# A nanobody against the helices of a DUF465 protein

The starting design was a 125-residue nanobody, modelled against the largely helical surface of a DUF465 domain-containing protein from Hyphomicrobiales.

Target: MIARLNALRTRHGILEAKIDAEHSRPRPDTIRVKILKKMRLKLRDQISRYERILVGSRRQMSSQS

Starting nanobody: QVQLVESGGGSVQAGGSLRLSCAASGYTSSIFAMGWFRQAPGKEREGVAALIVKGGTTYYADSVKGRFTVSLDNAKNTVYLQMNSLKPEDTALYYCAALWDPDSDSGPGSLFDYWGQGTQVTVSA

The predicted pose of the binder on its target:
Amino acid sequence: MIARLNALRTRHGILEAKIDAEHSRPRPDTIRVKILKKMRLKLRDQISRYERILVGSRRQMSSQS
Amino acid sequence: QVQLVESGGGSVQAGGSLRLSCAASGYTSSIFAMGWFRQAPGKEREGVAALIVKGGTTYYADSVKGRFTVSLDNAKNTVYLQMNSLKPEDTALYYCAALWDPDSDSGPGSLFDYWGQGTQVTVSA
Repeated sequence: MIARLNALRTRHGILEAKIDAEHSRPRPDTIRVKILKKMRLKLRDQISRYERILVGSRRQMSSQS
Repeated sequence: QVQLVESGGGSVQAGGSLRLSCAASGYTSSIFAMGWFRQAPGKEREGVAALIVKGGTTYYADSVKGRFTVSLDNAKNTVYLQMNSLKPEDTALYYCAALWDPDSDSGPGSLFDYWGQGTQVTVSA
């Protein structure tokens, strides 16, 4: 779970760098930027799901003690 | 490993039509998006059309809306670009590109774009 979450965060960082690189071009390609931003949104959603699972698990384990 | 093979380029007169194909092979179940880009001599590469594989959302450059249609045949892992009402200004080297799904555990582990070698489209006045 934590290893998967960290892998997703690393992939998100790589994607941010790709978006920044495209914006640094003299004429950024709007189609490519739209596609990369769509993927960034997907990664953010996946990361948020794992973060919610981890918070819920900690709360449940704390309740049992 | 994803490999992209373009075909369907050629020469036509203005007003004509061409259909480009881009067959994806290798580990294709993890492709997030596919698209078409073009580069004319002396100009920068520009996006033409793209498609998100899941859900089928499409995007088009304003210069080609109403004339070009991007589509996907999931069974063949092939994306198409139907080009109608072609103009001399559509003359370019057309590239197919794919973006790997970053959530895939079984892909090549890369978020990098994959690009084909390009197919030439030439439109005569």

Residues are numbered sequentially along each chain, with no antibody numbering scheme. Every structure here, and every gain, loss or tie, is a computational estimate rather than a measurement.

The nanobody's A33, A50, I52 and Y59 gathered around target I35, while F32 in CDR1 lay against target K38, M39 and K42. Framework residues F37 and G47 met the target's loop at D29. CDR3 covered target L36, M39 and L43, and its aspartates formed salt bridges with target R4, K18, R32 and K42.

## The loops around target I35 and M39

Step 1 combined F32Y in CDR1, I52K in CDR2, and P102T and L111G in CDR3, and was disfavored by the calculation. Binder F32, I52 and P102 had all packed against the target, but the variant could not be placed reliably. Adding polar groups to these greasy contacts may have been costly, though no single change can be blamed.

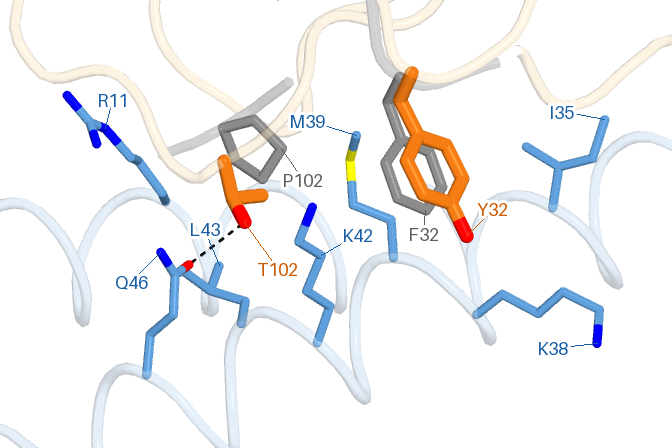
Binder changes P102T and F32Y near target R11, K38, M39 and L43, with old side chains gray, new ones orange and target residues blue. Only one of the repeated predictions is pictured each time, with dashes for its possible hydrogen bonds; the description keeps to bonds found in a majority of the models.

Step 2 made F32V, L99M, S104Q and L111W, leaving the nanobody far less likely to bind, by the model. Binder L99 had rested on target L36 and M39, and the backbone of S104 had hydrogen-bonded to target R11. With no trustworthy pose, the new contacts could not be read.

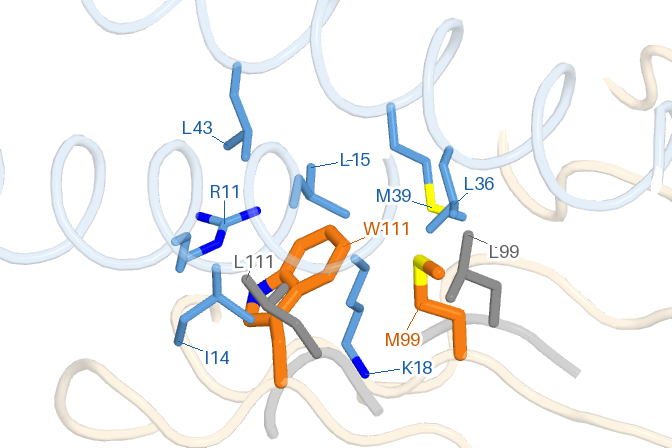
Binder changes L111W and L99M beside target L15, K18, L36 and M39.

I52V, in step 3, was level with the working design by the score. The shorter valine lost isoleucine's contact with target I35 and only grazed K38, so that contact seemed dispensable.

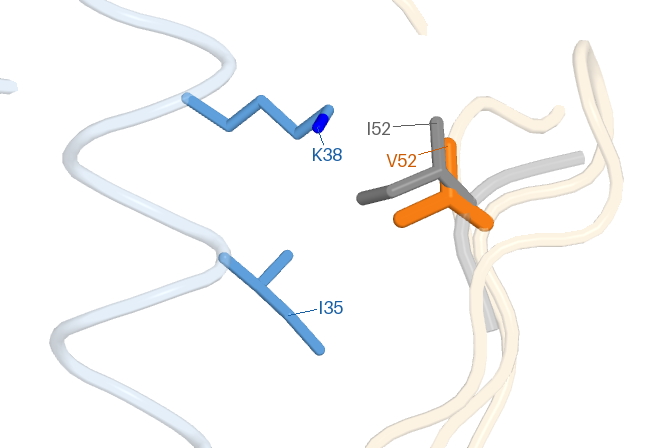
Binder change I52V beside target I35 and K38.

## CDR3 and the neighboring CDR2 surface

Step 4 tried P102V, which the calculation neither favored nor disfavored. Valine kept proline's backbone hydrogen bond to target R11 and its packing on M39 and L43. Another small nonpolar side chain could apparently do the same job.

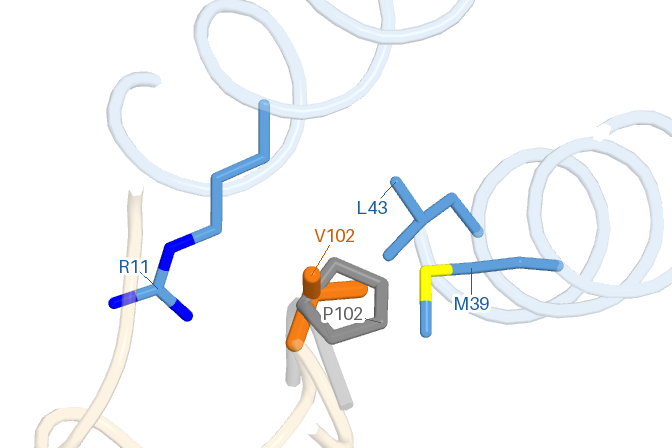
Binder change P102V with target R11, M39 and L43.

With D103W in step 5, the nanobody was about as likely to bind, by the model. Aspartate had touched target Q46 and made a backbone hydrogen bond to R4. Tryptophan spread across target R4, L8, Q46 and Y50 but gave up that bond, perhaps an even trade. The starting sequence remained the working design.

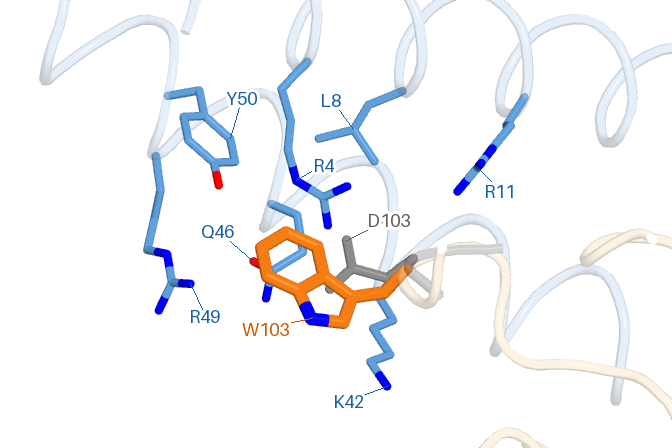
Binder change D103W among target R4, L8, Q46 and Y50.

Step 6 brought together I52D, D101E, P102I and L111W, and was inferior by the score. No dependable pose emerged. Like step 1, it put a charge where binder I52 had met hydrophobic target I35, a plausible liability that was never tested alone.

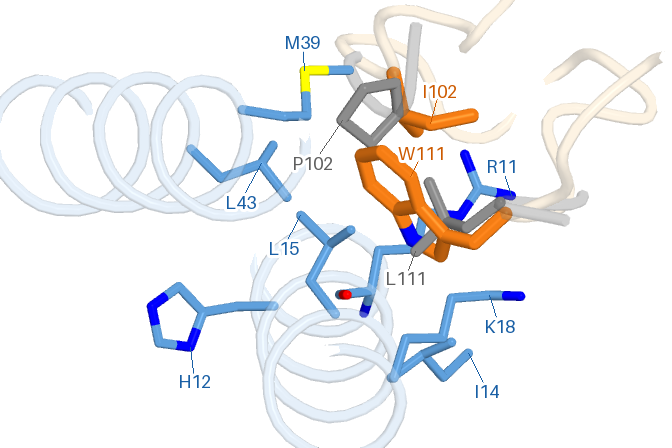
Binder changes L111W and P102I near target R11, L15, M39 and L43.

Step 7 isolated L111W and tied with the working design by the score. Leucine had only brushed target L15, K18 and M39, and tryptophan found no lasting contact. This change alone therefore did not account for steps 2 and 6.

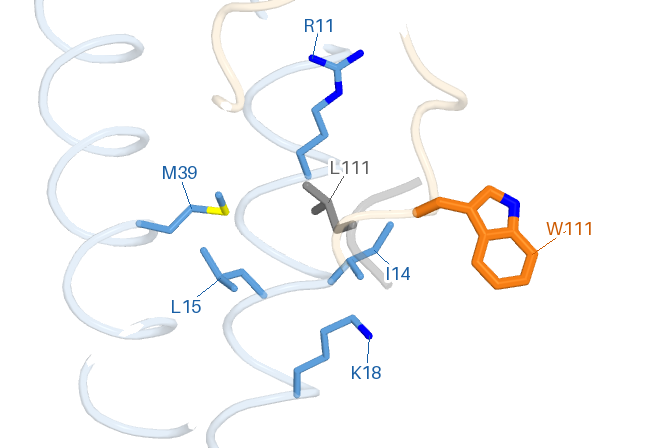
Binder change L111W near target L15, K18 and M39.

The calculation was indifferent to A50L, the CDR2 change in step 8. Leucine kept alanine's contact with target I35 and reached I31 too. There was room for a larger aliphatic group, but no evident reward for it.

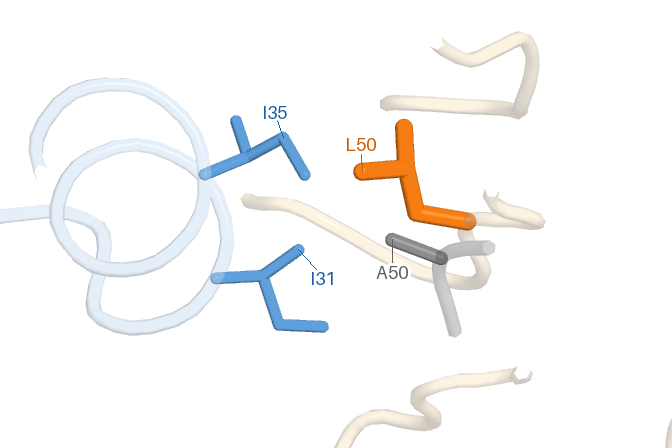
Binder change A50L against target I31 and I35.

## CDR3 along the target's first helix

Step 9 introduced D103R, which made the nanobody more likely to bind, by the model. Arginine kept the backbone hydrogen bond to target R4 and the contact with Q46, and also lay along K42 and L43. Elsewhere, binder D101 lost its salt bridge to target K42. A positive residue may seem odd on so basic a surface, but arginine's long carbon stem can pack much like a hydrophobic side chain. D103R entered the working design.

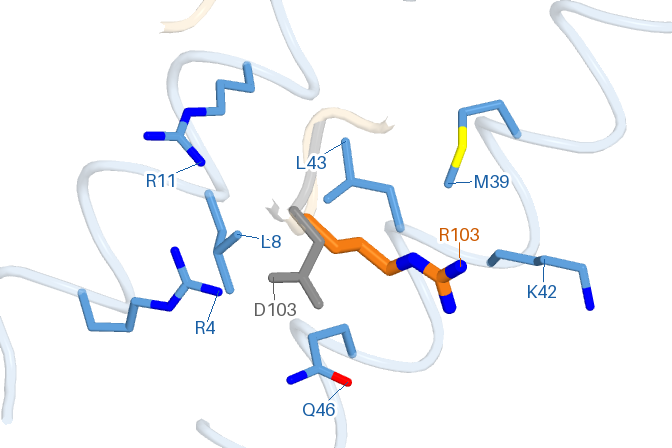
Binder change D103R with target R4, K42, L43 and Q46.

At step 10, R103L came out even with the new working design by the score. Leucine made the same backbone bond and packed on the same target residues. Read with step 5, this suggested that the benefit lay in covering target K42 and L43 while preserving the bond to R4, with no need for a positive charge. Arginine stayed.

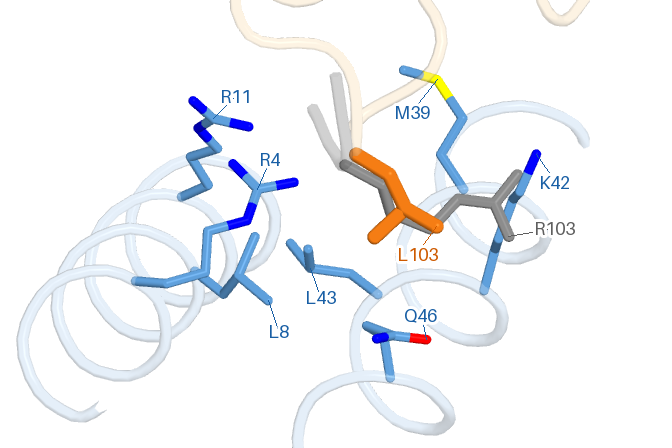
Binder change R103L with target R4, K42, L43 and Q46.

D105N, in step 11, left the nanobody no more or less likely to bind, by the model. The salt bridge to target R4 became a neutral hydrogen bond, which appeared to be enough.

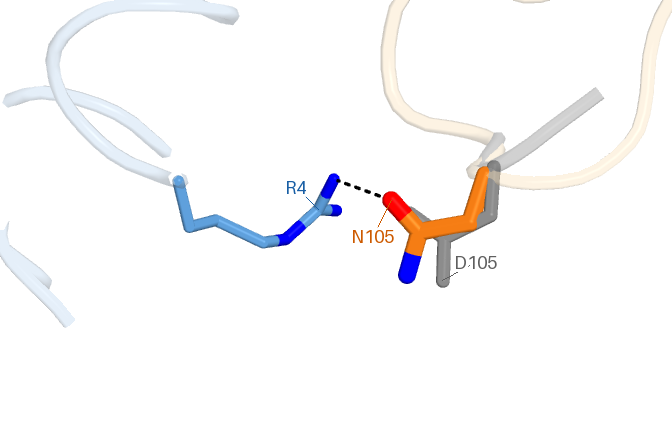
Binder change D105N beside target R4.

Step 12 made D101W, and the calculation favored it. Without its salt bridge, the aspartate had been doing little beyond grazing target M39. Tryptophan packed against target R11, I14, L15 and M39. The likely gain was a broad ring covering a hydrophobic patch in place of an idle charge, although contacts around target I31 and I35 also shifted. D101W was carried forward.

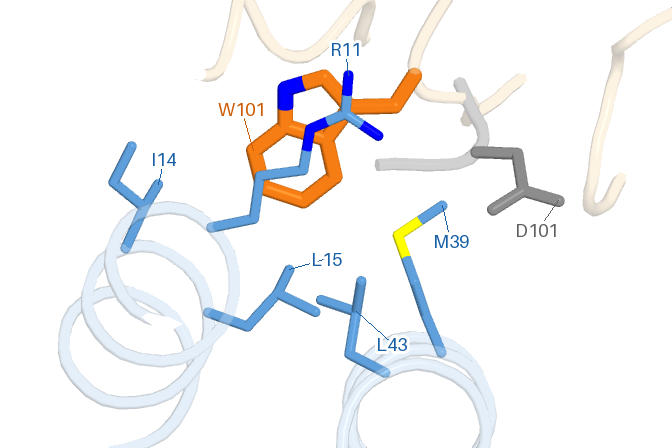
Binder change D101W among target R11, I14, L15 and M39.

## The target's K38 and K42 face and the interface edges

Step 13 tested K54W in CDR2, which was inferior by the score. Lysine had held no steady contact, and tryptophan only skimmed target K42, while binder F37 lost touch with target I31. The large ring seemed to have found no useful seat, and the change was dropped.

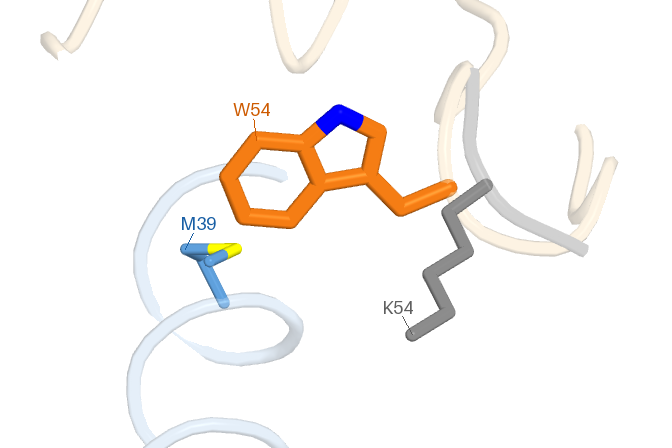
Binder change K54W near target M39, with the old binder laid onto the new pose.

Step 14 joined Y59F, P102S, P108F and D113T, and was strongly disfavored by the calculation. In this working design, binder P108 had packed on target A7 and T10 and made a backbone hydrogen bond to R11. Phenylalanine kept none of this, and S102 lost proline's light touch on R11. T113 could not maintain the salt bridge to target R32. Binder F59 still met target K34 and added K38, but F37 came away from I31 and R32. Any of these losses could have contributed.

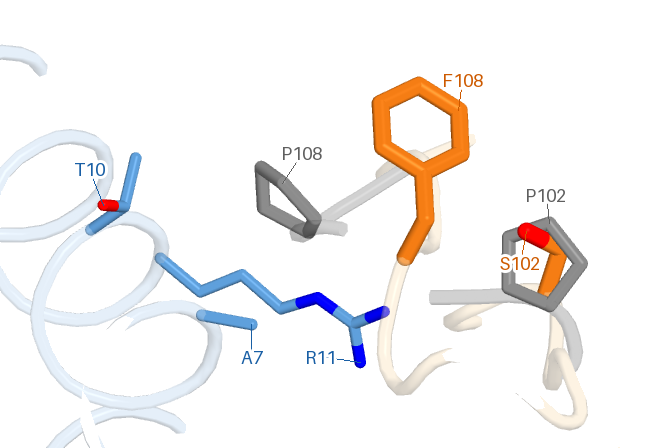
Binder changes P108F and P102S near target A7, T10 and R11.

Step 15 combined F32N, K54W, G55S and D113E, and was superior by the score. Binder F32 had covered target K38, M39 and K42. The smaller N32 touched only M39, and W54 now lay across all three. Binder S55 grazed target K38, while the longer E113 formed salt bridges with K18 as well as R32.

Since K54W alone had been disfavored, one reasonable inference is that shrinking residue 32 opened a place for the ring. The added salt bridge could also have helped, and the contributions cannot be separated. All four changes passed into the working design.

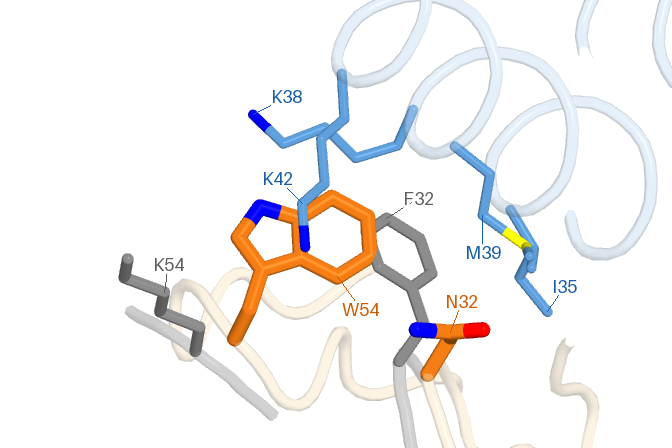
Binder changes F32N and K54W with target I35, K38, M39 and K42.

After N32L, A50Y, S104Y and G109A in step 16, the nanobody was much less likely to bind, by the model. Binder N32 and A50 had packed on target M39 and I35, respectively, while S104 and G109 had been marginal contacts. Every change added bulk, so crowding was possible, but the pose was too uncertain to show it.

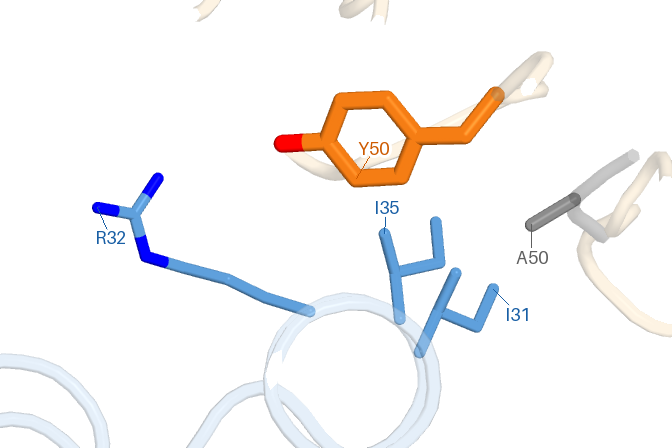
Binder change A50Y near target I31, R32 and I35.

Step 17 tried P108Y, with no clear difference by the score. Proline no longer had a stable contact in this working design, and tyrosine reached target A7 and T10. That peripheral packing apparently added little, and proline was retained.

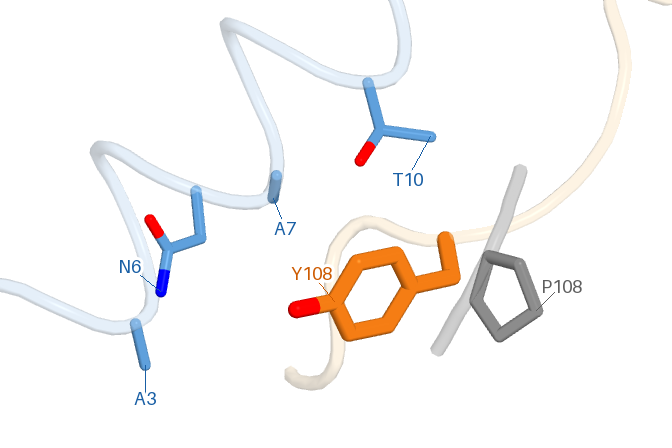
Binder change P108Y near target A3, N6, A7 and T10.

## The whole interface

The best design was the one from step 15, carrying F32N, K54W, G55S, D101W, D103R and D113E. It was far superior to the start by the score, and its interface was predicted with confidence.

Final nanobody: QVQLVESGGGSVQAGGSLRLSCAASGYTSSINAMGWFRQAPGKEREGVAALIVWSGTTYYADSVKGRFTVSLDNAKNTVYLQMNSLKPEDTALYYCAALWWPRSDSGPGSLFEYWGQGTQVTVSA

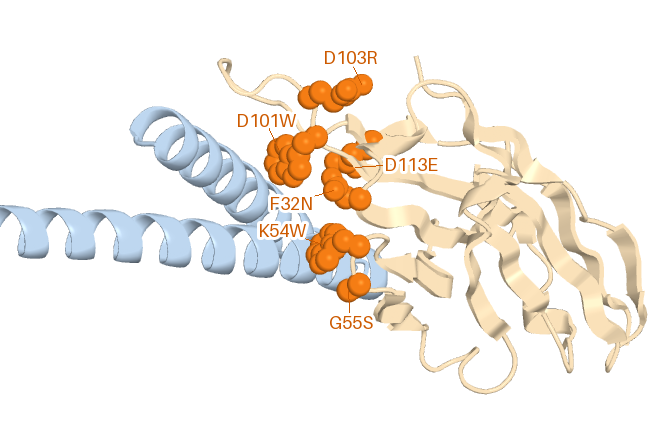
The final complex, with the target pale blue, the binder pale orange and side chains that differ from the start as orange spheres.

The predictions favored covering this basic target's hydrophobic patches and the carbon stems of its lysines and arginines. Binder position 101 was best served by a large aromatic, with tryptophan finally lying on target R11, I14, L15 and L43. Tryptophan at 54 covered target K38, M39 and K42, but was favored only in a combination that included the smaller N32. Arginine and leucine served equally at 103, although R103 was not among the final model's main contacts.

Around this core, the favored design kept aliphatic side chains at binder 50 and 52 against target I35, and L99 against M39. It also kept F37 and G47 at target D29, Y59 on K34, the backbone bond from 102 to R11, and an acid at 113 facing K18 and R32.

The calculations argued against K54W on its own. More tentatively, because these came only in groups, they argued against a charge at 52, a small polar residue at 102, loss of the acid at 113, and enlarging several interface residues at once. Extra bulk at 50, 108 or 111, tried alone, brought no predicted benefit.